# A minibinder for a bacterial methyltransferase

The target is a class I SAM-dependent methyltransferase from Lactobacillaceae, or possibly one domain of it.

Target sequence: MGIDNDESLLSVADINTTLQRSSVTLMHQDALGELQIPEADLVVSDLPIGYYPLDEKVTTFKTHAQSGHSYVHHLLLEQAMRYVKPGGYGVFLVPSQLFSTPESKGLLSWLQDAAYLQGLLALPKDLFTAKQSAKSILLLQRHGENTKQADKVMIGEFPSFKDQAGFSKFIAEIVDWELNDLLKQ

The site spans several strands and the helices and loops around them. The binder has 63 residues and meets it with two helices and a strand.

Starting design: MRREDFTEALVDSFFKVLDSYDDSFSDDDLIMELALLFAVFLKMMSGGSIDDIDIIFFRRRRR

The predicted pose of the binder on its target:
């Protein structure tokens, strides 16, 4: 896998039009060094897939591999959550099989102490040409004041984006979940 | 804002994004924009103003 410096992808994302009213810091994913940026309420990322070859540079990561090379997307999840304010959210595009591999043991061990797993929502199957290319939205929340593990983890699959009525119903269910299972005190 | 208003706003915003994309963009770019939009609306539902939300957007390097 190569790393691509195609900055045009950031410029074509219409997030700037939709989020003009929020403070947005756009960062390219660089090497796994310490970033000189403040924590944020939300951290959003896709995650490259592959092995990180410089094993000696990642030994401080809980998610680093105990043998062989570490998975880049595990290291990046750990790094990204360092920049989420207490009680804030990390929202990540991950392989749908993220927690279903033998290598996920280290990731799950890190997660137990690092954040609440609040949701895992599969994207519609008709977006992907192969099952193994399927992606999901992972919702993590950093521990903070008045936060808790949701009573039920939000797990589901988006209907096809061509099914507007089904999508609207699915969104309503997520909104109900947030009010009833995440935010209630 | 009432929960029904959040549902409607998120749905409308999502399909506005879908309508703005053409075949020249990758599905990954579209999905990341939708994930970011989703994250913003989740945060707004928990309280606060969108003007006060700080966001870091990490982008995967490509090719």
């Amino acid at each position: 896998m190569g790393i691509d410096n195609d900055e045009s992808l950031l410029s074509v994302a219409d997030i700037n039009t939709t989020l003009q009213r929020s403070s947005v810091t756009l960062m390219h994913q660089d090497a796994l060094g310490e970033l000189q940026i403040p924590e944020a309420d939300l951290v959003v990322s896709d995650l490259p897939i592959g092995y990180y070859p410089l094993d000696e540079k990642v030994t401080t990561f809980k998610t680093h591999a105990q043998s062989g090379h570490s998975y880049v997307h595990h290291l990046l999840l750990e790094q990204a959550m360092r920049y989420v304010k207490p009680g804030g959210y990390g929202v990540f595009l991950v392989p749908s099989q993220l927690f279903s591999t033998p290598e996920s043991k280290g990731l799950l061990s890190w997660l137990q102490d690092a954040a609440y797993l609040q949701g895992l929502l599969a994207l519609p199957k008709d977006l992907f040409t192969a099952k193994q290319s399927a992606k999901s939205i992972l919702l993590l929340q950093r521990h903070g004041e008045n936060t808790k593990q949701a009573d039920k983890v939000m797990i589901g699959e988006f209907p096809s984006f061509k099914d507007q009525a089904g999508f609207s119903k699915f969104i309503a269910e997520i909104v109900d979940w947030e009010l009833n299972d995440l935010l209630k005190q | 804002m009432r929960r029904e208003d959040f549902t409607e706003a998120l749905v409308d915003s999502f399909f506005k994004v879908l309508d703005s994309y053409d075949d020249s963009f990758s599905d990954d770019d579209l999905i990341m924009e939708l994930a970011l939009l989703f994250a913003v609306f989740l945060k707004m539902m928990s309280g606060g103003s969108i003007d006060d939300i700080d966001i870091i957007f990490f982008r995967r390097r490509r090719r």

Every structure and binding outcome here is a prediction, and nothing was measured. Each step makes one swap in the current lead, the best design so far, and is judged against it.

## Step 1: L42G

Q: Suppose L42G were introduced into the binder's second helix. What would happen to binding?

A: It would probably weaken. The binder's L42 rests against target L139, whereas the glycine variant cannot be placed with confidence. Glycine removes a hydrophobic side chain and tends to loosen helices, and either effect could be responsible.

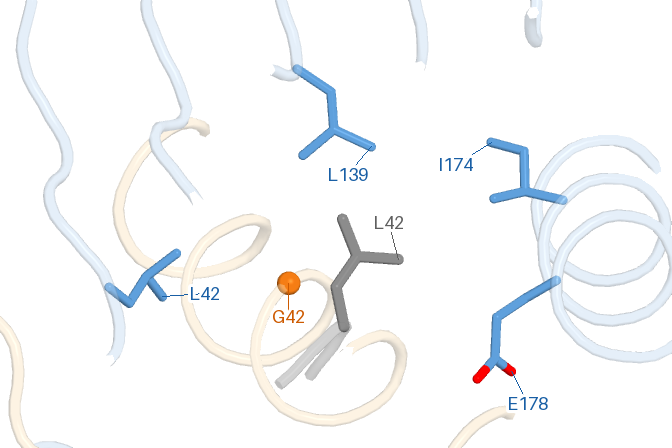
L42G near target L139, I174 and E178, with the old side chain gray, the new one orange and target residues blue. Each close-up shows one of several predicted models, with close polar atoms joined by dashes; only those that persist from model to model count as bonds in the text.

## Step 2: R61K

Q: Would you keep or drop R61K, in the binder's tail?

A: Either way, predicted binding holds steady, so the lead stays. R61 touches target N5, while lysine retains the charge but finds no lasting partner. That contact seems dispensable.

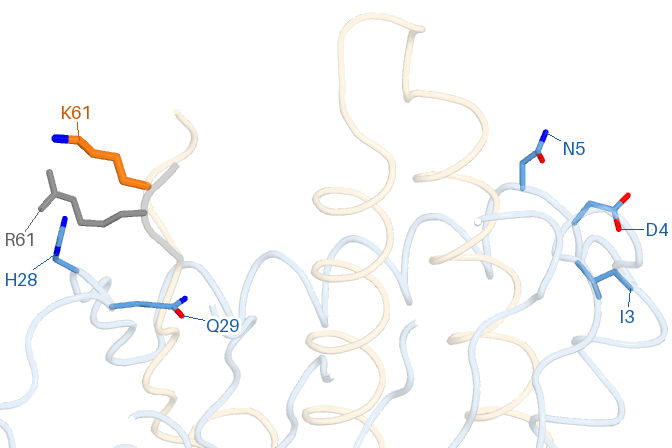
R61K with target N5, H28 and Q29.

## Step 3: F38P

Q: If we introduced F38P into the second helix, should we expect improvement?

A: No, expect a decline. F38 lies against target L121 and I174, but proline only grazes I174 and E178. Nearby contacts rearrange, with binder A39 leaving target V91 and binder M45 leaving V175. Proline lacks the backbone NH that a helix needs, so distortion is a likely cause.

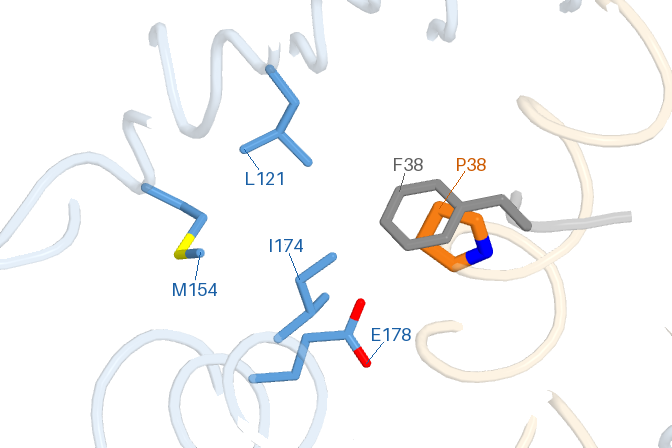
F38P with target L121, I174 and E178.

## Step 4: I31F

Q: Suppose the second helix carried I31F. What would happen to binding?

A: Probably little change, and the lead stays. Isoleucine sits among target L93, L123 and L127. Phenylalanine keeps those partners and also reaches F128, so this hydrophobic patch appears to accept extra bulk without rewarding it.

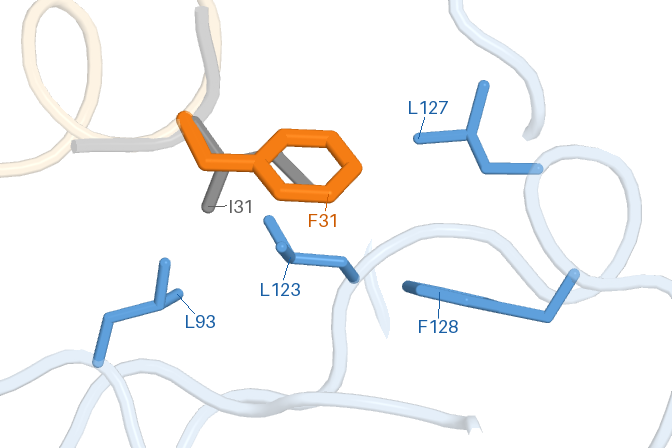
I31F with target L93, L123, L127 and F128.

## Step 5: R62H

Q: Would you keep or drop R62H, near the binder's C-terminus?

A: Predicted binding is about equal either way, so R62 remains. Neither residue holds a steady contact with the target, which may be why the charge matters so little.

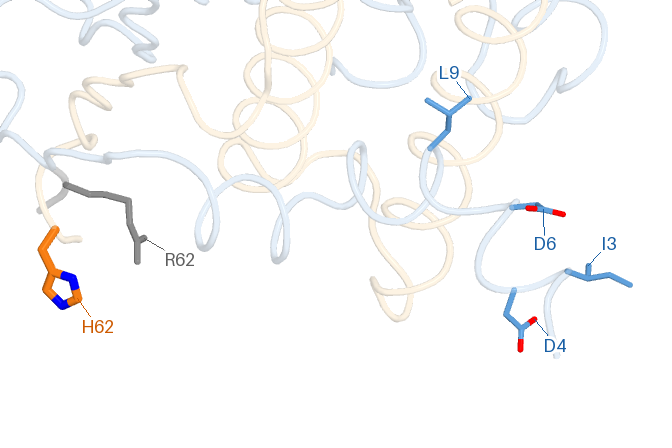
R62H with target I3, D4, D6 and L9.

## Step 6: Y21L

Q: If we introduced Y21L into the loop between the binder's helices, should we expect improvement?

A: No, expect no meaningful change, and the lead stands. Neither tyrosine nor leucine settles against the target. Contacts appear elsewhere, including binder L34 with target I137, but bring no clear benefit.

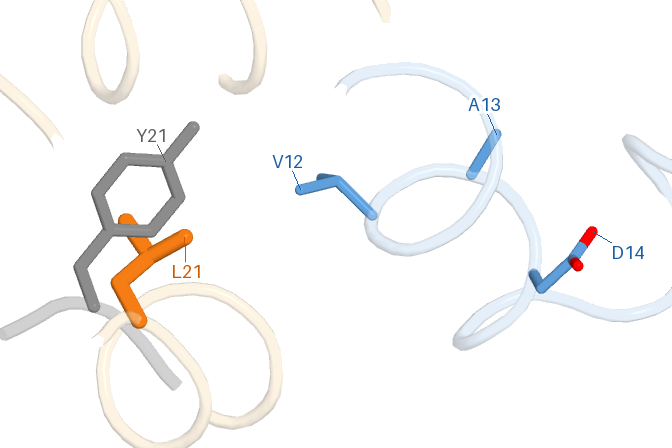
Y21L with target V12, A13 and D14.

## Step 7: R60G

Q: Suppose R60G were introduced just past the binder's strand. What would happen to binding?

A: It would probably stay much the same, leaving the lead in place. R60 makes a backbone hydrogen bond to target D46 and touches P48, but sits near the positive K135. With glycine the pose shifts and the backbone bonds to target H28 instead. Relief from repulsion may offset the lost packing.

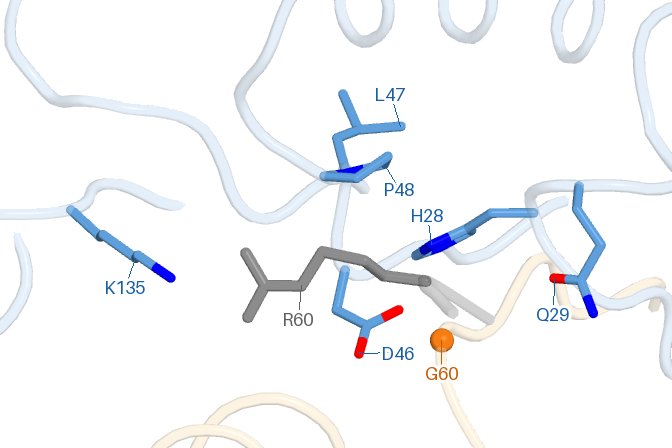
R60G with target H28, D46, P48 and K135.

## Step 8: F57I

Q: Would you keep or drop F57I, in the binder's strand?

A: Keep it; predicted binding improves greatly, and this becomes the current lead. Phenylalanine contacts target L26 and V44, while isoleucine contacts V24 and L26. Both form backbone hydrogen bonds with target T25 and M27. Isoleucine's branched side chain favors strands and plausibly fits here better than a broad ring.

The helices also gain contacts: binder F6 meets target V175, L30 meets F161, and K16 forms a salt bridge with D14.

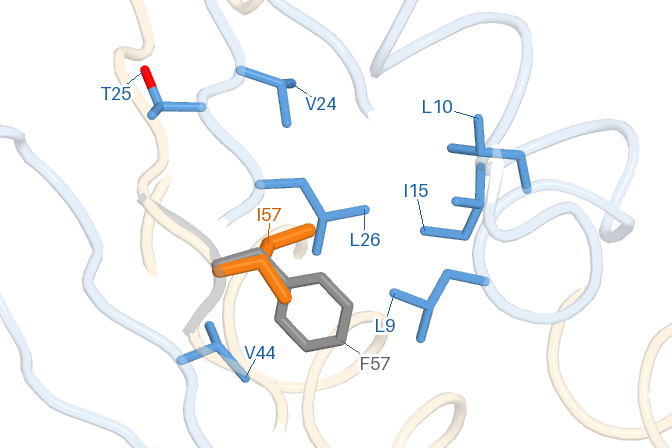
F57I with target V24, T25, L26 and V44.

## Step 9: R61Y

Q: If we introduced R61Y into the tail, should we expect improvement?

A: No, expect about the same, so R61 stays. In the current lead it forms a salt bridge with target D30, and tyrosine trades that for contact with H28. Together with R61K, this suggests a tolerant position.

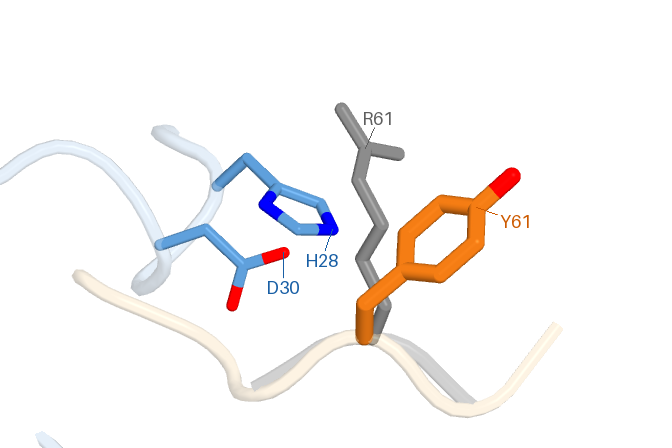
R61Y with target H28 and D30.

## Step 10: I53M

Q: Suppose the binder's strand began with I53M. What would happen to binding?

A: Probably very little, and the lead is unchanged. Both residues lean on target L42 and pair their backbone with S23. A flexible hydrophobic side chain seems to serve as well as a branched one here.

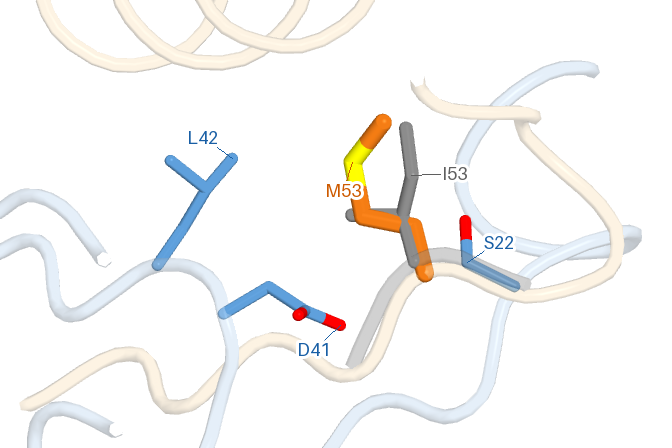
I53M with target S22, D41 and L42.

## Step 11: I31D

Q: Would you keep or drop I31D, in the second helix?

A: Drop it; predicted binding suffers. In the current lead, isoleucine contacts target L93, L123, L127 and F128, while aspartate reaches only L93 and L123. Placing a charge among these hydrophobic groups probably costs hydration with nothing in return, a penalty phenylalanine avoids.

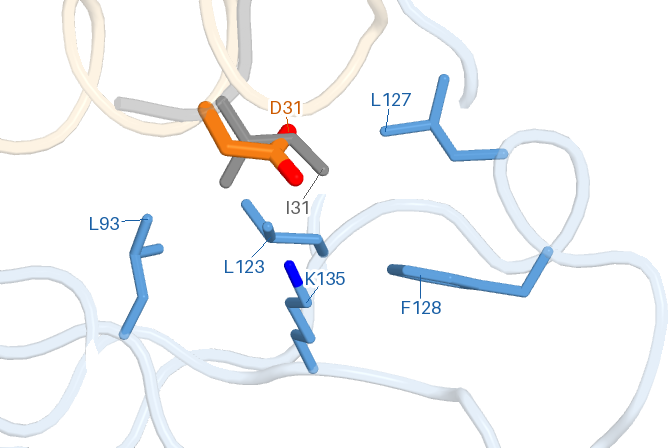
I31D with target L93, L123, L127 and F128.

## Step 12: D28Y

Q: If we introduced D28Y early in the second helix, should we expect improvement?

A: No, expect a steep decline. Aspartate only brushes target K135, whereas tyrosine presses against it. Binder A35 loses target L93, and F38 loses L139. The ring may displace the helix, or the negative charge may have suited both the lysine and the helix's start. The local contacts alone don't explain so large a drop.

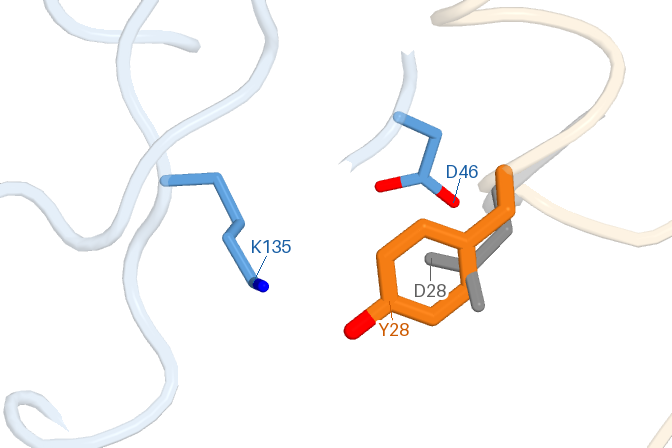
D28Y with target D46 and K135.

## Step 13: V17L

Q: Suppose V17L were introduced into the binder's first helix. What would happen to binding?

A: It would likely hold level, so V17 remains. Valine just skims target V12, and leucine has no consistent partner. The position seems peripheral.

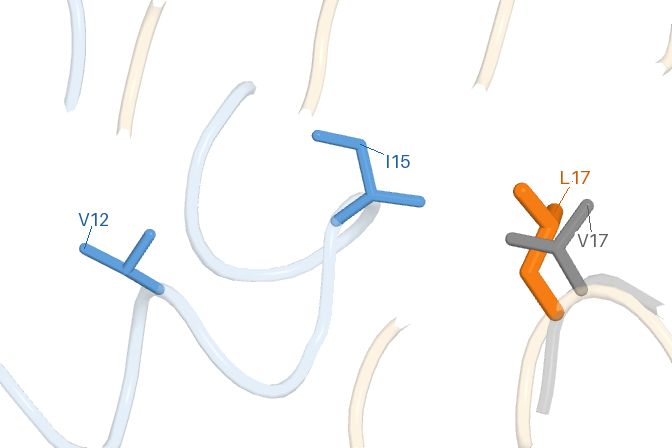
V17L with target V12 and I15.

## Step 14: D54W

Q: Would you keep or drop D54W, in the binder's strand?

A: Drop it; binding is predicted to weaken. D54 forms a salt bridge with target K85 and pairs its backbone with D41 and L42, despite D41's like charge. Tryptophan loses the bridge and spreads over a patch including target T25, M27, I37 and P38. Its backbone now pairs with L42 and V44, and the pose shifts. The strand seems to slip out of register, which the added packing does not repay.

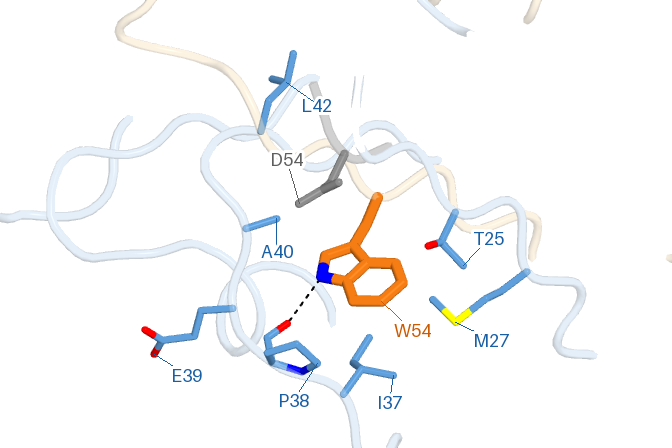
D54W with target T25, M27, I37, P38 and A40, with the old binder laid onto the new pose.

## Step 15: I57G

Q: If we introduced I57G into the strand, should we expect improvement?

A: No, expect a sharp fall. Glycine makes only faint contact with target V24 and V44, losing isoleucine's packing and its backbone bonds to T25 and M27. The helix contacts gained with F57I also vanish. A hydrophobic, strand-favoring residue here apparently helps seat the whole binder.

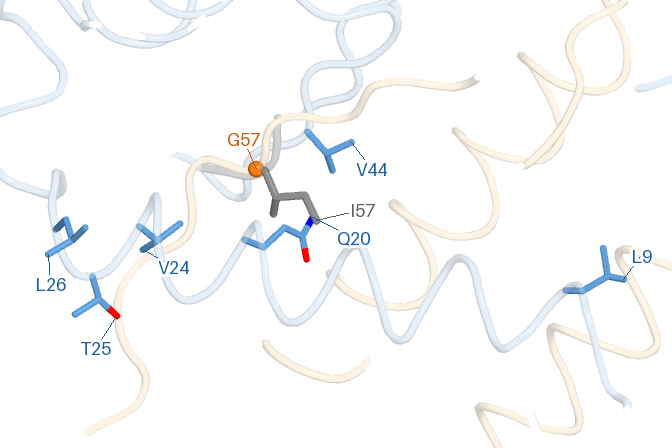
I57G with target V24, T25, L26 and V44.

## Step 16: L30A

Q: Suppose the second helix carried L30A. What would happen to binding?

A: It would probably decline. Leucine rests on target F161, which alanine seems too short to reach. Neighboring binder I31 also loses target L127 and F128. Binder F25 picks up L127 and F161, apparently without making up the loss.

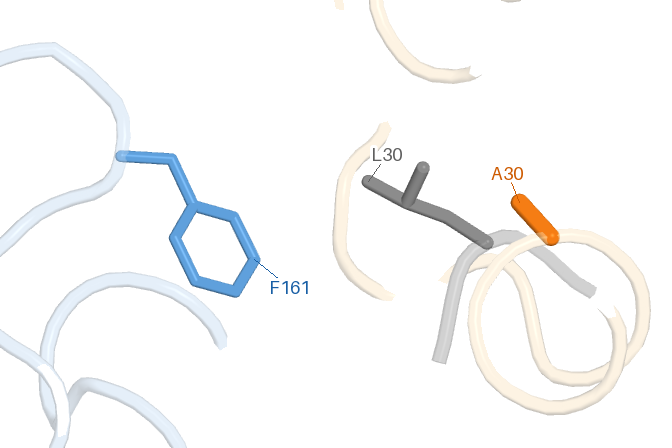
L30A with target F161.

## Step 17: F38L

Q: Would you keep or drop F38L, in the second helix?

A: Keep it; predicted binding improves, making this the current lead. Phenylalanine now lies against target I137, L139 and I174, while leucine only lightly touches L121, I137 and I174. Those contacts don't explain the gain. Perhaps a smaller side chain that, unlike proline, suits a helix lets its neighbors settle: binder L34 gains target F167.

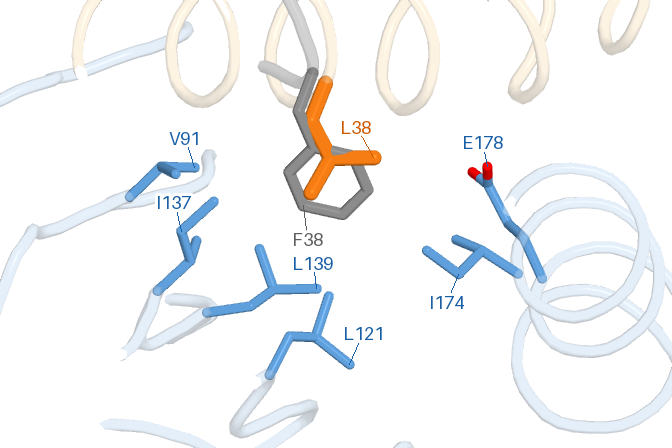
F38L with target L121, I137, L139 and I174.

## The resulting design

The best design carries F57I/F38L. It is predicted to bind far better than the starting design, and its interface is modelled with confidence.

Final sequence: MRREDFTEALVDSFFKVLDSYDDSFSDDDLIMELALLLAVFLKMMSGGSIDDIDIIIFRRRRR

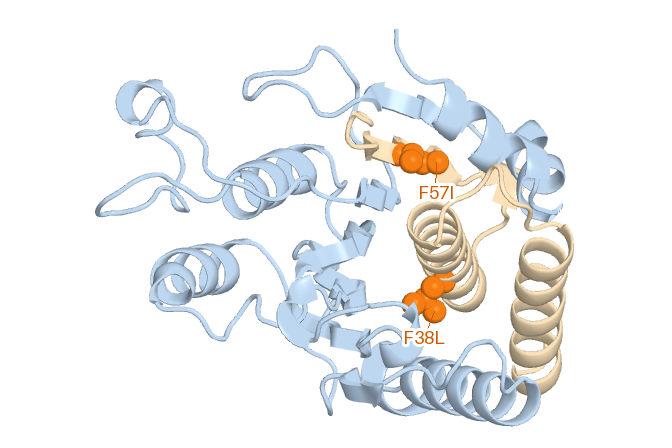
The final complex, with the target pale blue, the binder pale orange and the F57I/F38L side chains as orange spheres.

## What this target wants

The predictions favor a binder strand that pairs with the target's backbone on both sides, along S23 to Q29 and D41 to D46. Binder position 57 does best with isoleucine against target V24 and L26, and 54 prefers aspartate, near target K85, to tryptophan.

In the second helix, they favor leucine at binder 30 against target F161, isoleucine or phenylalanine at 31 against L93, L123 and L127, and leucine at 38 and 42. Aspartate suits binder 28, near target K135. Binder V11, F14 and F15 in the first helix and F58 in the strand also supply hydrophobic packing, though no swap tests them.

Binder positions 17, 21, 53 and 60 to 62 tolerate the swaps tried. The predictions argue against glycine at 42 or 57, proline at 38, alanine at 30, a negative charge at 31, and large aromatic rings at 28 or 54.